Substitutions in a minibinder against protease synthase and sporulation negative regulatory protein PAI 1

The target was protease synthase and sporulation negative regulatory protein PAI 1, from unclassified Candidatus Hydrogenedentes.

Target sequence: MAASEHEPLSFSRLAPCHIPLLIPLETESYPEPWTFNMFMQEVSNENSRFFLMFEGGRLAGYGGFWLLVDEIHITRVTIAPTLRGRGLAKRLMEYLFEAAHHCGAHTAWLEVRASNLRAIRLYEDLGFVHKGCRKAYYQRTNEDAMVMTRTIGTDIG

Starting binder: SAEEFLAEALAEAREALNDPDDDEDVADAAGIEVEAERDENGDPYLTFTIRVGPGGPPAIVFRQQLHPRWWLIKRLVKRLKAKYRRLVREARRQ

Modelled complex:
């Protein structure tokens, strides 16, 4: 007899009431965390699509993109540290691609630190390919960014 | 500075709109204007206004908040030009 060990995933679009919930995880996850006002900008920006992912009512992760006409730029993908290693980043990214497709986007773009080999591998497994490099993109660390891109389905319309 | 960043972004957008290799496309892009703006919090935006002209829809406004990682301004403009050309073609088909 096999039973699911994990609660179902659910997704919600970012609303102002969610921001206090995100802050502890954002602060834990990044040396330069987004501020409350930066999350509010994602709420109010008509070009932004930003989502929370819950597992059984608990925040498991969050992420989003900026829509640029018919392309998207991934802005954040964050998974709770205790839940990493379970393919949840993949689940969140797939949700983002579906949302982007419904917005009419054909292509996704992102930047990632060239030294972040784990994230690069994840994005390669998700179908991203290397497209370019921006030297010294991360000014505080003087670190290069790898630019990656992938197609989001076929737009026939 | 934030002021220098916004000025550079605006200049890059204007340069891309007027790309010398697309002189025929410059005529096709004549209906696209860009301005630099700030919201009430001082956050920088680029605002693109697309005007197709007679037979087309009312002016269409694209507002794009600037971000420190805004290195894709040329691609944004390229996608806006593509949208503008589609709108012009549709207006002419009426």
């Amino acid at each position: 007899m096999a039973a699911s060990e994990h609660e179902p995933l659910s997704f919600s679009r970012l609303a102002p009431c969610h921001i206090p919930l995100l802050i502890p995880l954002e602060t834990e996850s990044y040396p330069e965390p987004w501020t409350f006002n930066m999350f509010m900008q994602e709420v109010s920006n008509e070009n932004s699509r930003f989502f929370l992912m819950f597992e059984g009512g608990r925040l498991a992760g969050y992420g989003g993109f900026w829509l640029l006409v018919d392309e998207i730029h991934i802005t954040r993908v964050t998974i709770a540290p205790t839940l990493r290693g379970r393919g949840l980043a993949k689940r969140l990214m797939e949700y983002l691609f579906e949302a982007a497709h419904h917005c009419g986007a054909h292509t996704a773009w992102l930047e990632v630190r060239a030294s972040n080999l784990r994230a690069i591998r994840l994005y390669e497994d998700l179908g991203f390919v290397h497209k370019g490099c921006r030297k010294a993109y991360y000014q505080r660390t003087n670190e290069d960014a790898m630019v990656m891109t992938r197609t989001i389905g076929t737009d026939i319309g | 500075s934030a002021e220098e960043f916004l000025a550079e972004a605006l200049a890059e957008a204007r340069e891309a709109l007027n790309d010398p290799d697309d002189d025929e496309d410059v005529a096709d892009a004549a209906g696209i204007e860009v301005e630099a703006e700030r919201d009430e919090n001082g956050d920088p935006y680029l605002t693109f206004t697309i005007r197709v002209g007679p037979g087309g829809p009312p002016a269409i406004v694209f507002r794009q908040q600037l971000h420190p990682r805004w290195w894709l301004i040329k691609r944004l403009v390229k996608r806006l030009k593509a949208k503008y050309r589609r709108l012009v073609r549709e207006a002419r088909r009426q």

All structures and outcomes here were computed predictions, and none was measured in a lab.

1. Predicted binding after Phe62Tyr was stronger. In the binder's third strand, Phe62 had made no steady contact with the target. Tyr62 packed against target Val69 and hydrogen bonded to its backbone, so the added hydroxyl probably anchored the ring to that loop. This mutant became the reference.

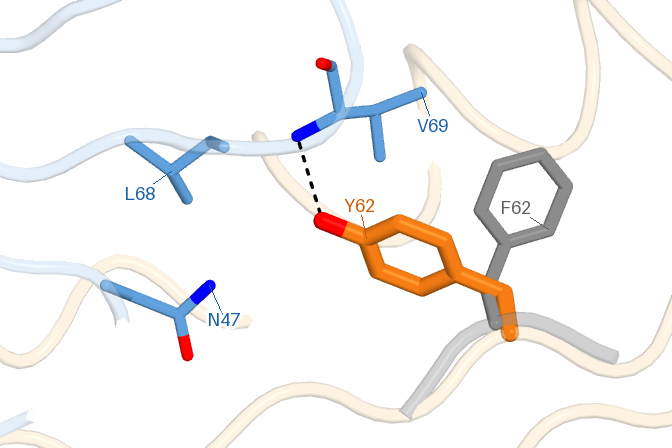
Phe62Tyr near target Asn47, Leu68 and Val69, with the old binder laid onto the new pose, the old side chain gray, the new one orange and target residues blue. Dashes in these pictures mark polar contacts in a single prediction; the text follows the consensus of the predictions, so the two can differ.

2. The Gln64Met+His67Ile+Leu72Trp variant was predicted to be less able to bind. Strand residue Gln64 had hydrogen bonded to target Asn47 and the Leu67 backbone, whereas methionine only grazed the surface. In the following binder loop, Ile67 lost histidine's contacts with target Glu42 and Trp66, while Trp72 kept leucine's partners. The pose shifted, and although the lost polar contacts were a plausible cause, no substitution could be singled out.

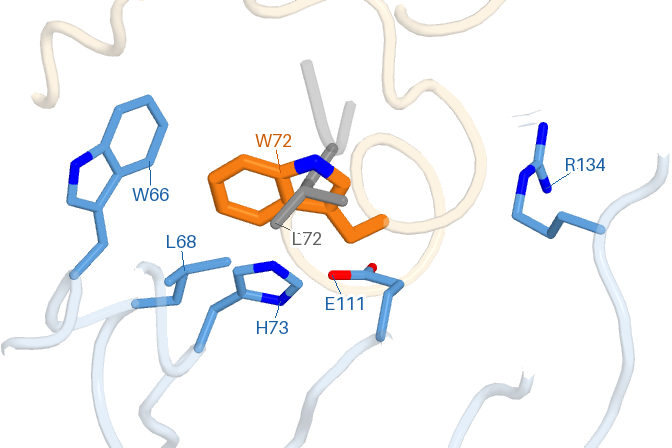
Leu72Trp beside target Trp66, Leu68 and His73.

3. Arg63Lys+Leu72Ile was expected to weaken binding. Lys63 gained a backbone hydrogen bond to target Asn47, and Ile72 packed against target Trp66, Leu68 and His73 as leucine had. Nearby, binder Gln64 and Gln65 lost hydrogen bonds to target Asn47, and binder His67 lost its bond to target Glu42. Which substitution mattered was unclear.

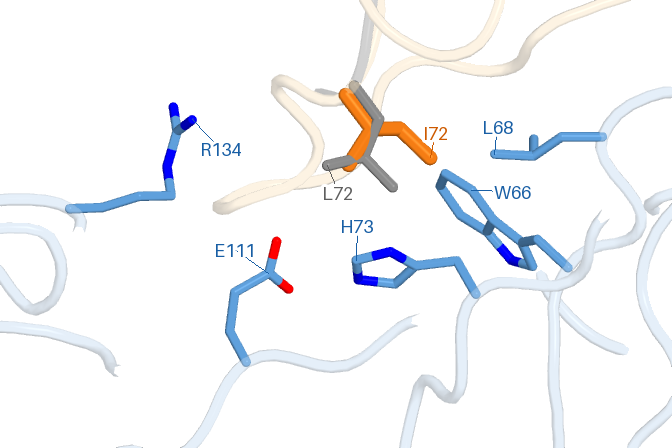
Leu72Ile beside target Trp66, Leu68 and His73.

4. Introducing Arg75Thr gave a large decline in predicted binding. From the binder's second helix, Arg75 had formed a salt bridge with target Glu71 and lain against Trp109. Threonine, short and uncharged, did neither and hydrogen bonded to target Arg134 instead. The pose shifted and binder Tyr62 lost its hydrogen bond, suggesting that the arginine helped position the whole interface.

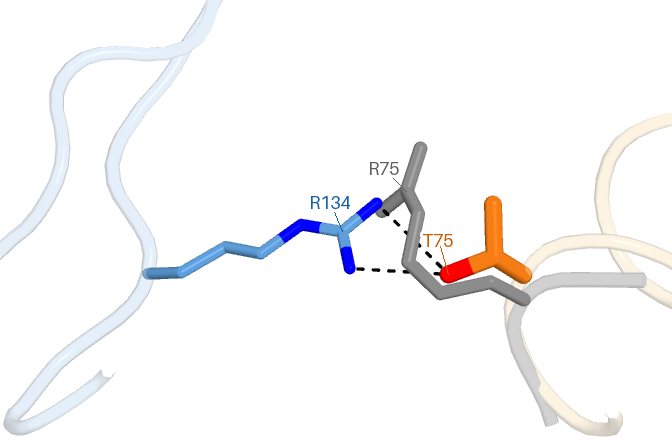
Arg75Thr near target Arg134, with the old binder laid onto the new pose.

5. Modelled binding after Tyr62Leu was weaker. Leucine has no hydroxyl to offer the backbone of target Val69, and it only brushed that residue and Asn47. Together with the earlier phenylalanine, this suggested that a hydrophobic side chain alone was not enough here.

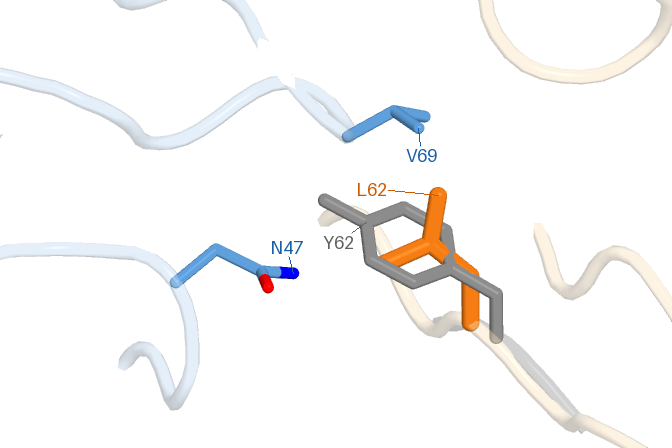
Tyr62Leu near target Asn47 and Val69, with the old binder laid onto the new pose.

6. The Trp70Ala variant was predicted to leave the binder less able to bind. Binder loop residue Trp70 had rested against target Trp66 and Thr75, but alanine made no steady contact. Hydrogen bonds to target Asn47 and Glu42 also disappeared. A methyl group was probably too small to cover the surface that the ring had buried.

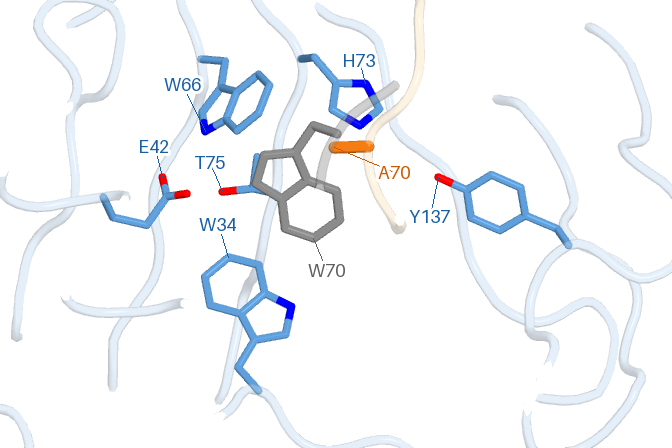
Trp70Ala with target Trp34, Trp66 and Thr75 among the surrounding residues.

7. Arg79Ile was expected to weaken binding. One helical turn beyond binder Arg75, Arg79 had packed on target Val69 and Glu71 and formed salt bridges with Asp70 and Glu71. Isoleucine kept the packing and added target Leu68, but could not pair with the acids. Binder Lys83 picked up target Asp70, which apparently did not compensate.

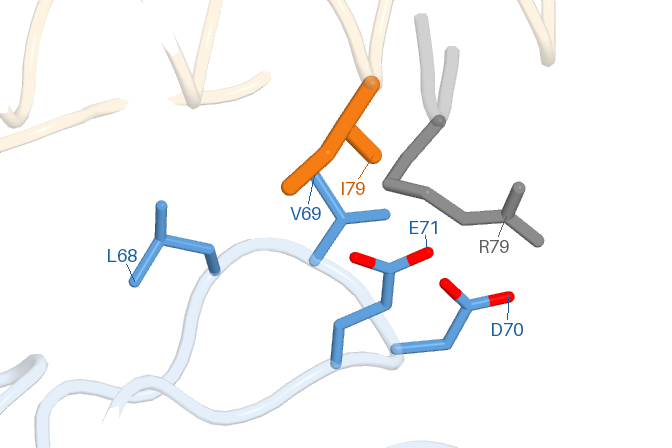
Arg79Ile beside target Leu68, Val69, Asp70 and Glu71.

8. Introducing Trp70Phe+Trp71Tyr+Leu72Ile brought a predicted improvement in binding. Phe70 kept target Trp66 and Thr75 and added Trp34. Tyr71 packed against target Tyr137, where tryptophan had found no steady partner, and Ile72 kept leucine's contacts. The smaller rings may have fitted this aromatic surface better, though the credit belonged to the set. The hydrogen bonds lost in mutant 3 were lost here too, so they seemed dispensable. This mutant became the reference.

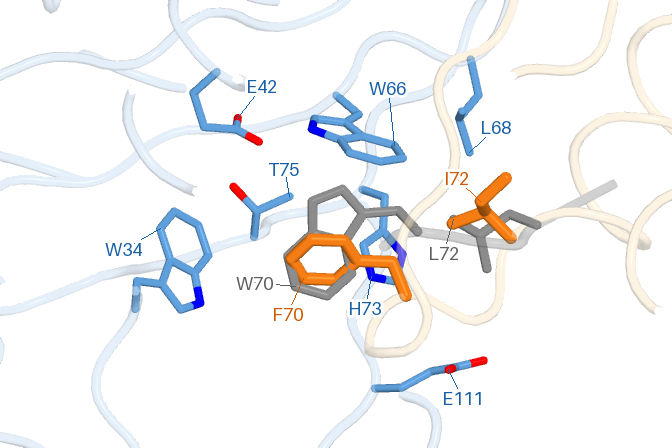
Trp70Phe and Leu72Ile against target Trp34, Trp66, Leu68, His73 and Thr75.

9. Computed binding after Gln65Pro+Phe70Ala was weaker. Binder position 65 traded target Asn45 for Trp66, and Ala70 touched only target His73, giving up all of phenylalanine's partners. The pose shifted. Proline lacks a backbone NH and may have disturbed the strand, while the missing ring echoed mutant 6.

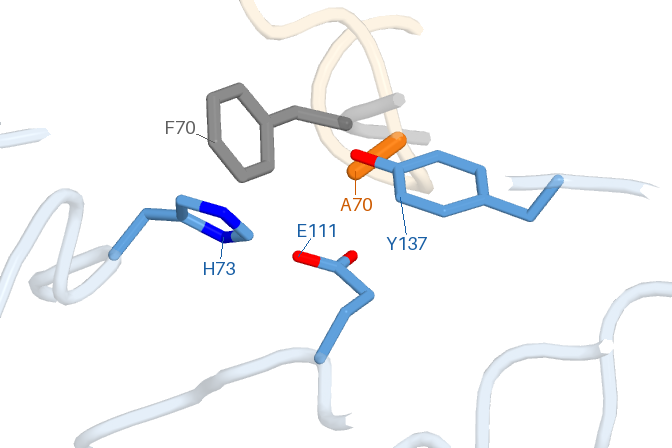
Phe70Ala near target His73, Glu111 and Tyr137, with the old binder laid onto the new pose.

10. The Tyr62Phe+Phe70Tyr+Arg75Asn variant was predicted to be far less able to bind. It could not be placed on the target with confidence, so its contacts were unknown. It removed the hydroxyl at binder position 62 and the charge at 75, both of which had looked useful earlier. Tyrosine at 70 could not be judged separately.

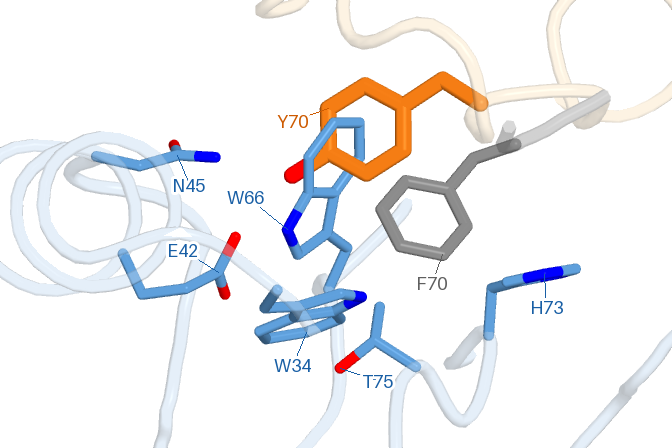
Phe70Tyr near target Trp34, Trp66 and Thr75, with the variant laid onto the earlier design's pose.

11. Tyr62Leu+Lys83Arg was expected to weaken binding. In the reference, Tyr62 hydrogen bonded to the backbones of target Leu67 and Val69, and leucine again made only glancing contact. On the second helix, Arg83 packed against target Val69 more fully than lysine had. Given mutant 5, losing the tyrosine was the likelier cause.

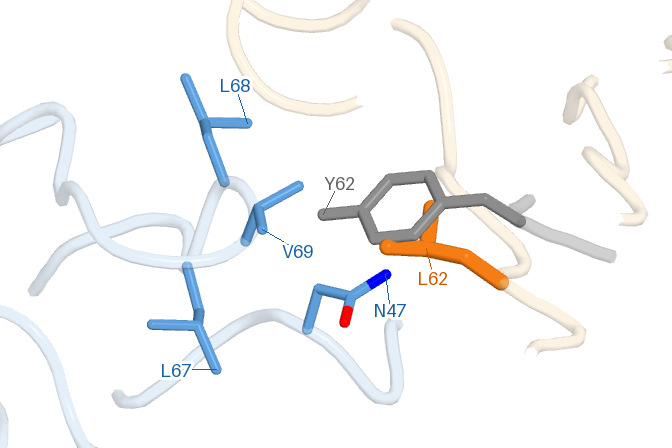
Tyr62Leu beside target Asn47, Leu67, Leu68 and Val69.

12. Introducing Glu4Asp+Phe70Leu led to a decline in modelled binding. Position 4, in the binder's first helix, had no steady target contact before or after. Leu70 lost phenylalanine's packing on target Trp34, Trp66 and Thr75, hinting that this site wanted a broad, flat ring, although an effect of Asp4 was not excluded.

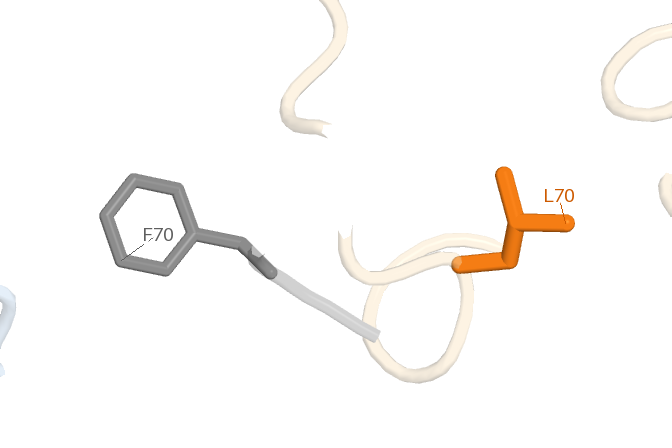
Phe70Leu, with the old binder laid onto the new pose and no target residue close enough to draw.

13. Predicted binding after Ser1Pro was about the same. Neither side chain at the binder's N terminus made steady contact with the target, which fitted the neutral result. The substitution was not carried forward.

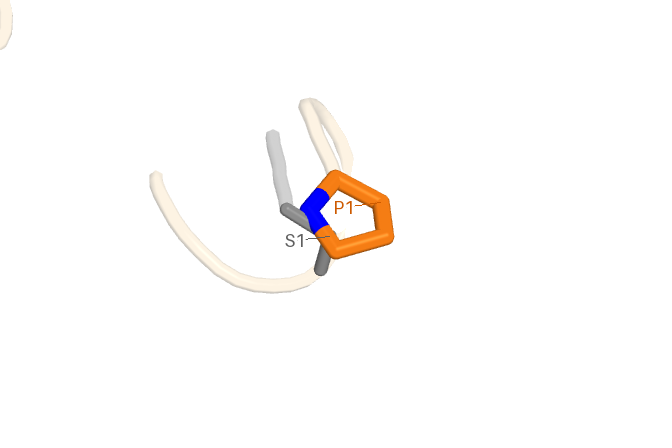
Ser1Pro, with no target residue close enough to draw.

14. The Gln64Asn+Tyr71Val+Ile72Tyr variant was predicted to be much less able to bind. Binder position 64 made only light contact either way, and Val71 lost tyrosine's packing on target Tyr137. Tyr72 gave up target Trp66, reaching Arg134 and hydrogen bonding to Glu111 instead. That new bond apparently could not offset the lost aromatic packing, but the substitutions were not separated.

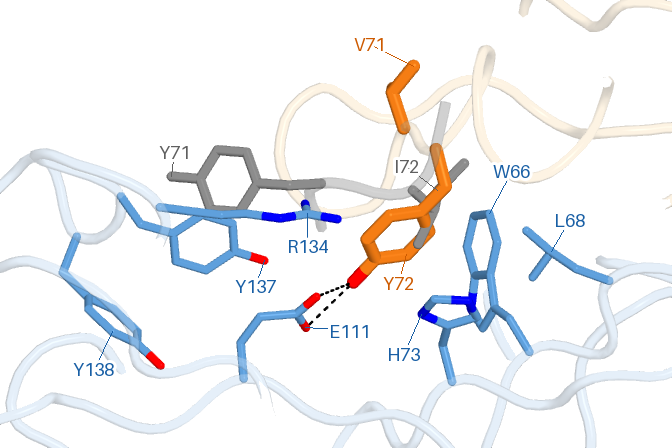
Ile72Tyr and Tyr71Val near target Trp66, His73, Glu111, Arg134 and Tyr137.

15. Glu8Gln+Ile72Phe was expected to weaken binding sharply. Position 8, in the binder's first helix, had no steady target contact in either form. Phe72 kept target His73 but left Trp66 and Leu68 for Arg134, and binder Asp43 lost its hold on target Gln41. The ring may have been too bulky for isoleucine's niche, though Gln8 could also have contributed.

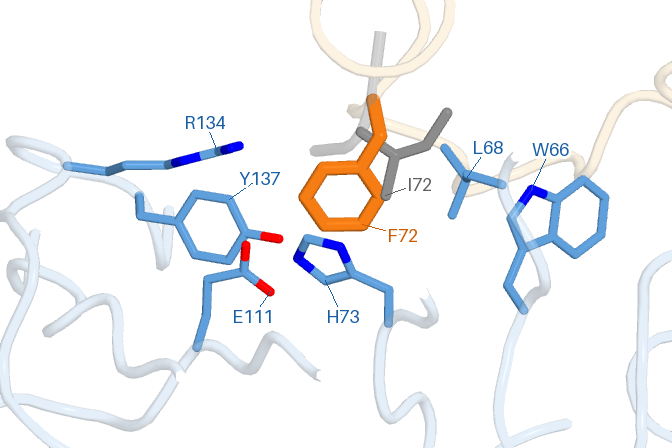
Ile72Phe near target Trp66, Leu68, His73 and Arg134.

16. Introducing Glu12Leu produced a large drop in predicted binding. Neither residue at this first-helix position made steady target contact, so direct contacts did not explain it. The pose shifted, and hydrogen bonds to target Gln41 and the backbones of Glu32 and Val69 were lost. An indirect effect through the binder's fold or charge was possible.

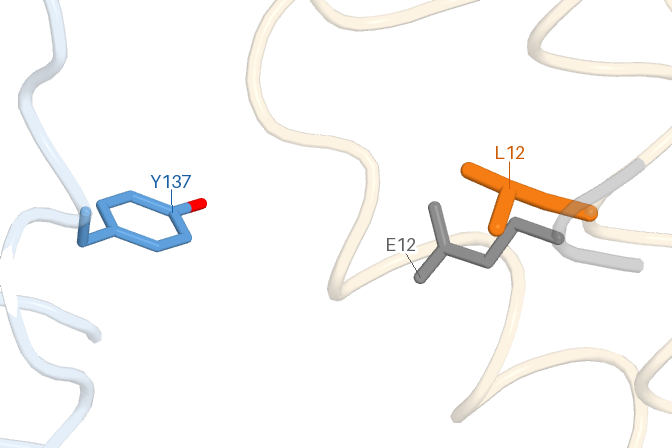
Glu12Leu with target Tyr137.

17. Modelled binding after Glu4Leu+Glu12Tyr+Arg79Leu was far weaker. Binder positions 4 and 12 still had no steady partners. The binder took a different pose, with Leu79 against target Trp66 and His73 and the salt bridges to Asp70 and Glu71 gone. Replacing either Glu12 or Arg79 alone had already scored poorly, so both may have contributed.

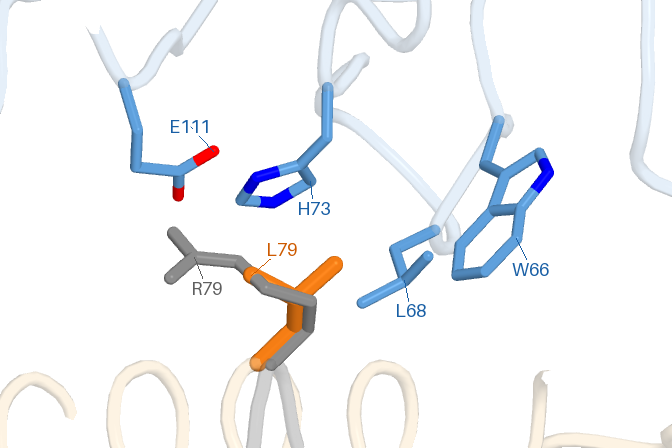
Arg79Leu near target Trp66, Leu68 and His73, with the old binder laid onto the new pose.

18. The Tyr45Gln+Ile60Leu variant was predicted to be better able to bind. These positions, in the binder's second and third strands, made no steady target contact before or after. Target Gln41 exchanged its hydrogen bond with binder Asp43 for a backbone hydrogen bond involving binder Leu66. The contacts did not clearly explain the gain, which may have come from a small adjustment of the sheet. This mutant became the reference.

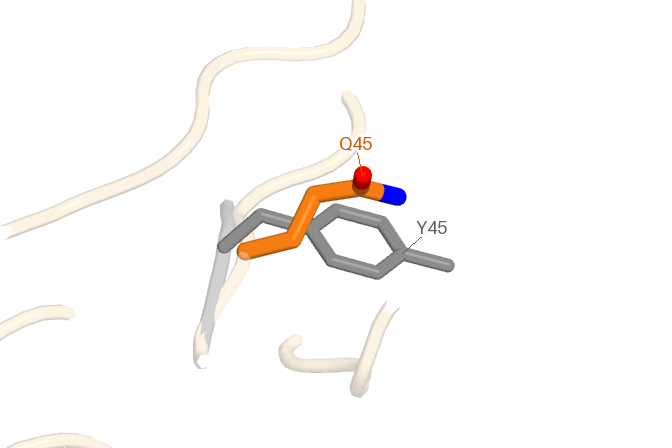
Tyr45Gln, with no target residue close enough to draw.

Mutant 18 was the best design overall, carrying Tyr45Gln+Ile60Leu+Phe62Tyr+Trp70Phe+Trp71Tyr+Leu72Ile. Its predicted binding was far better than that of the starting binder, and its interface was modelled with confidence.

Final binder: SAEEFLAEALAEAREALNDPDDDEDVADAAGIEVEAERDENGDPQLTFTIRVGPGGPPALVYRQQLHPRFYIIKRLVKRLKAKYRRLVREARRQ

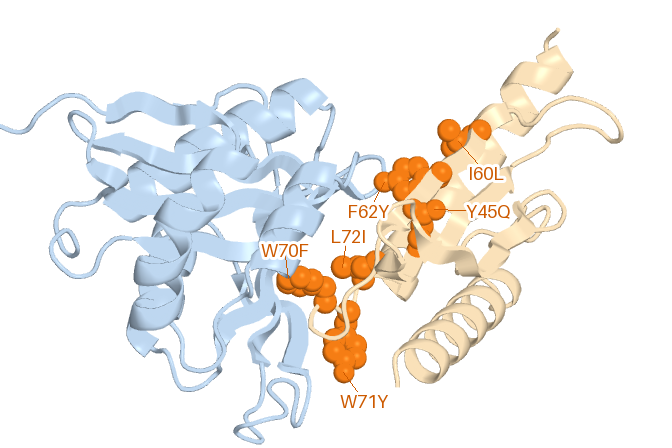
The final complex, with the target pale blue, the binder pale orange and side chains that differ from the start as orange spheres.

The predictions favored a binder with well-fitted rings in its loop and positive charge on its second helix. In the loop, they favored phenylalanine at 70 against target Trp34, Trp66 and Thr75, tyrosine at 71 against target Arg134 and Tyr137, and a compact aliphatic residue such as isoleucine at 72 against target Trp66, Leu68 and His73. On the helix, they favored arginines at 75 and 79, paired with target Glu71 and Asp70. Binder Leu76 and Leu80, never varied, covered target Leu68 and Val69. In the adjoining strand, tyrosine was preferred at 62, where it hydrogen bonded to the backbones of target Leu67 and Val69.

The predictions argued against losing the hydroxyl at 62, the ring at 70 or either arginine's charge. Every mutant with an aromatic residue at 72 also fared worse, though always alongside other substitutions. Binder Glu12 was best left alone despite having no steady contact with the target.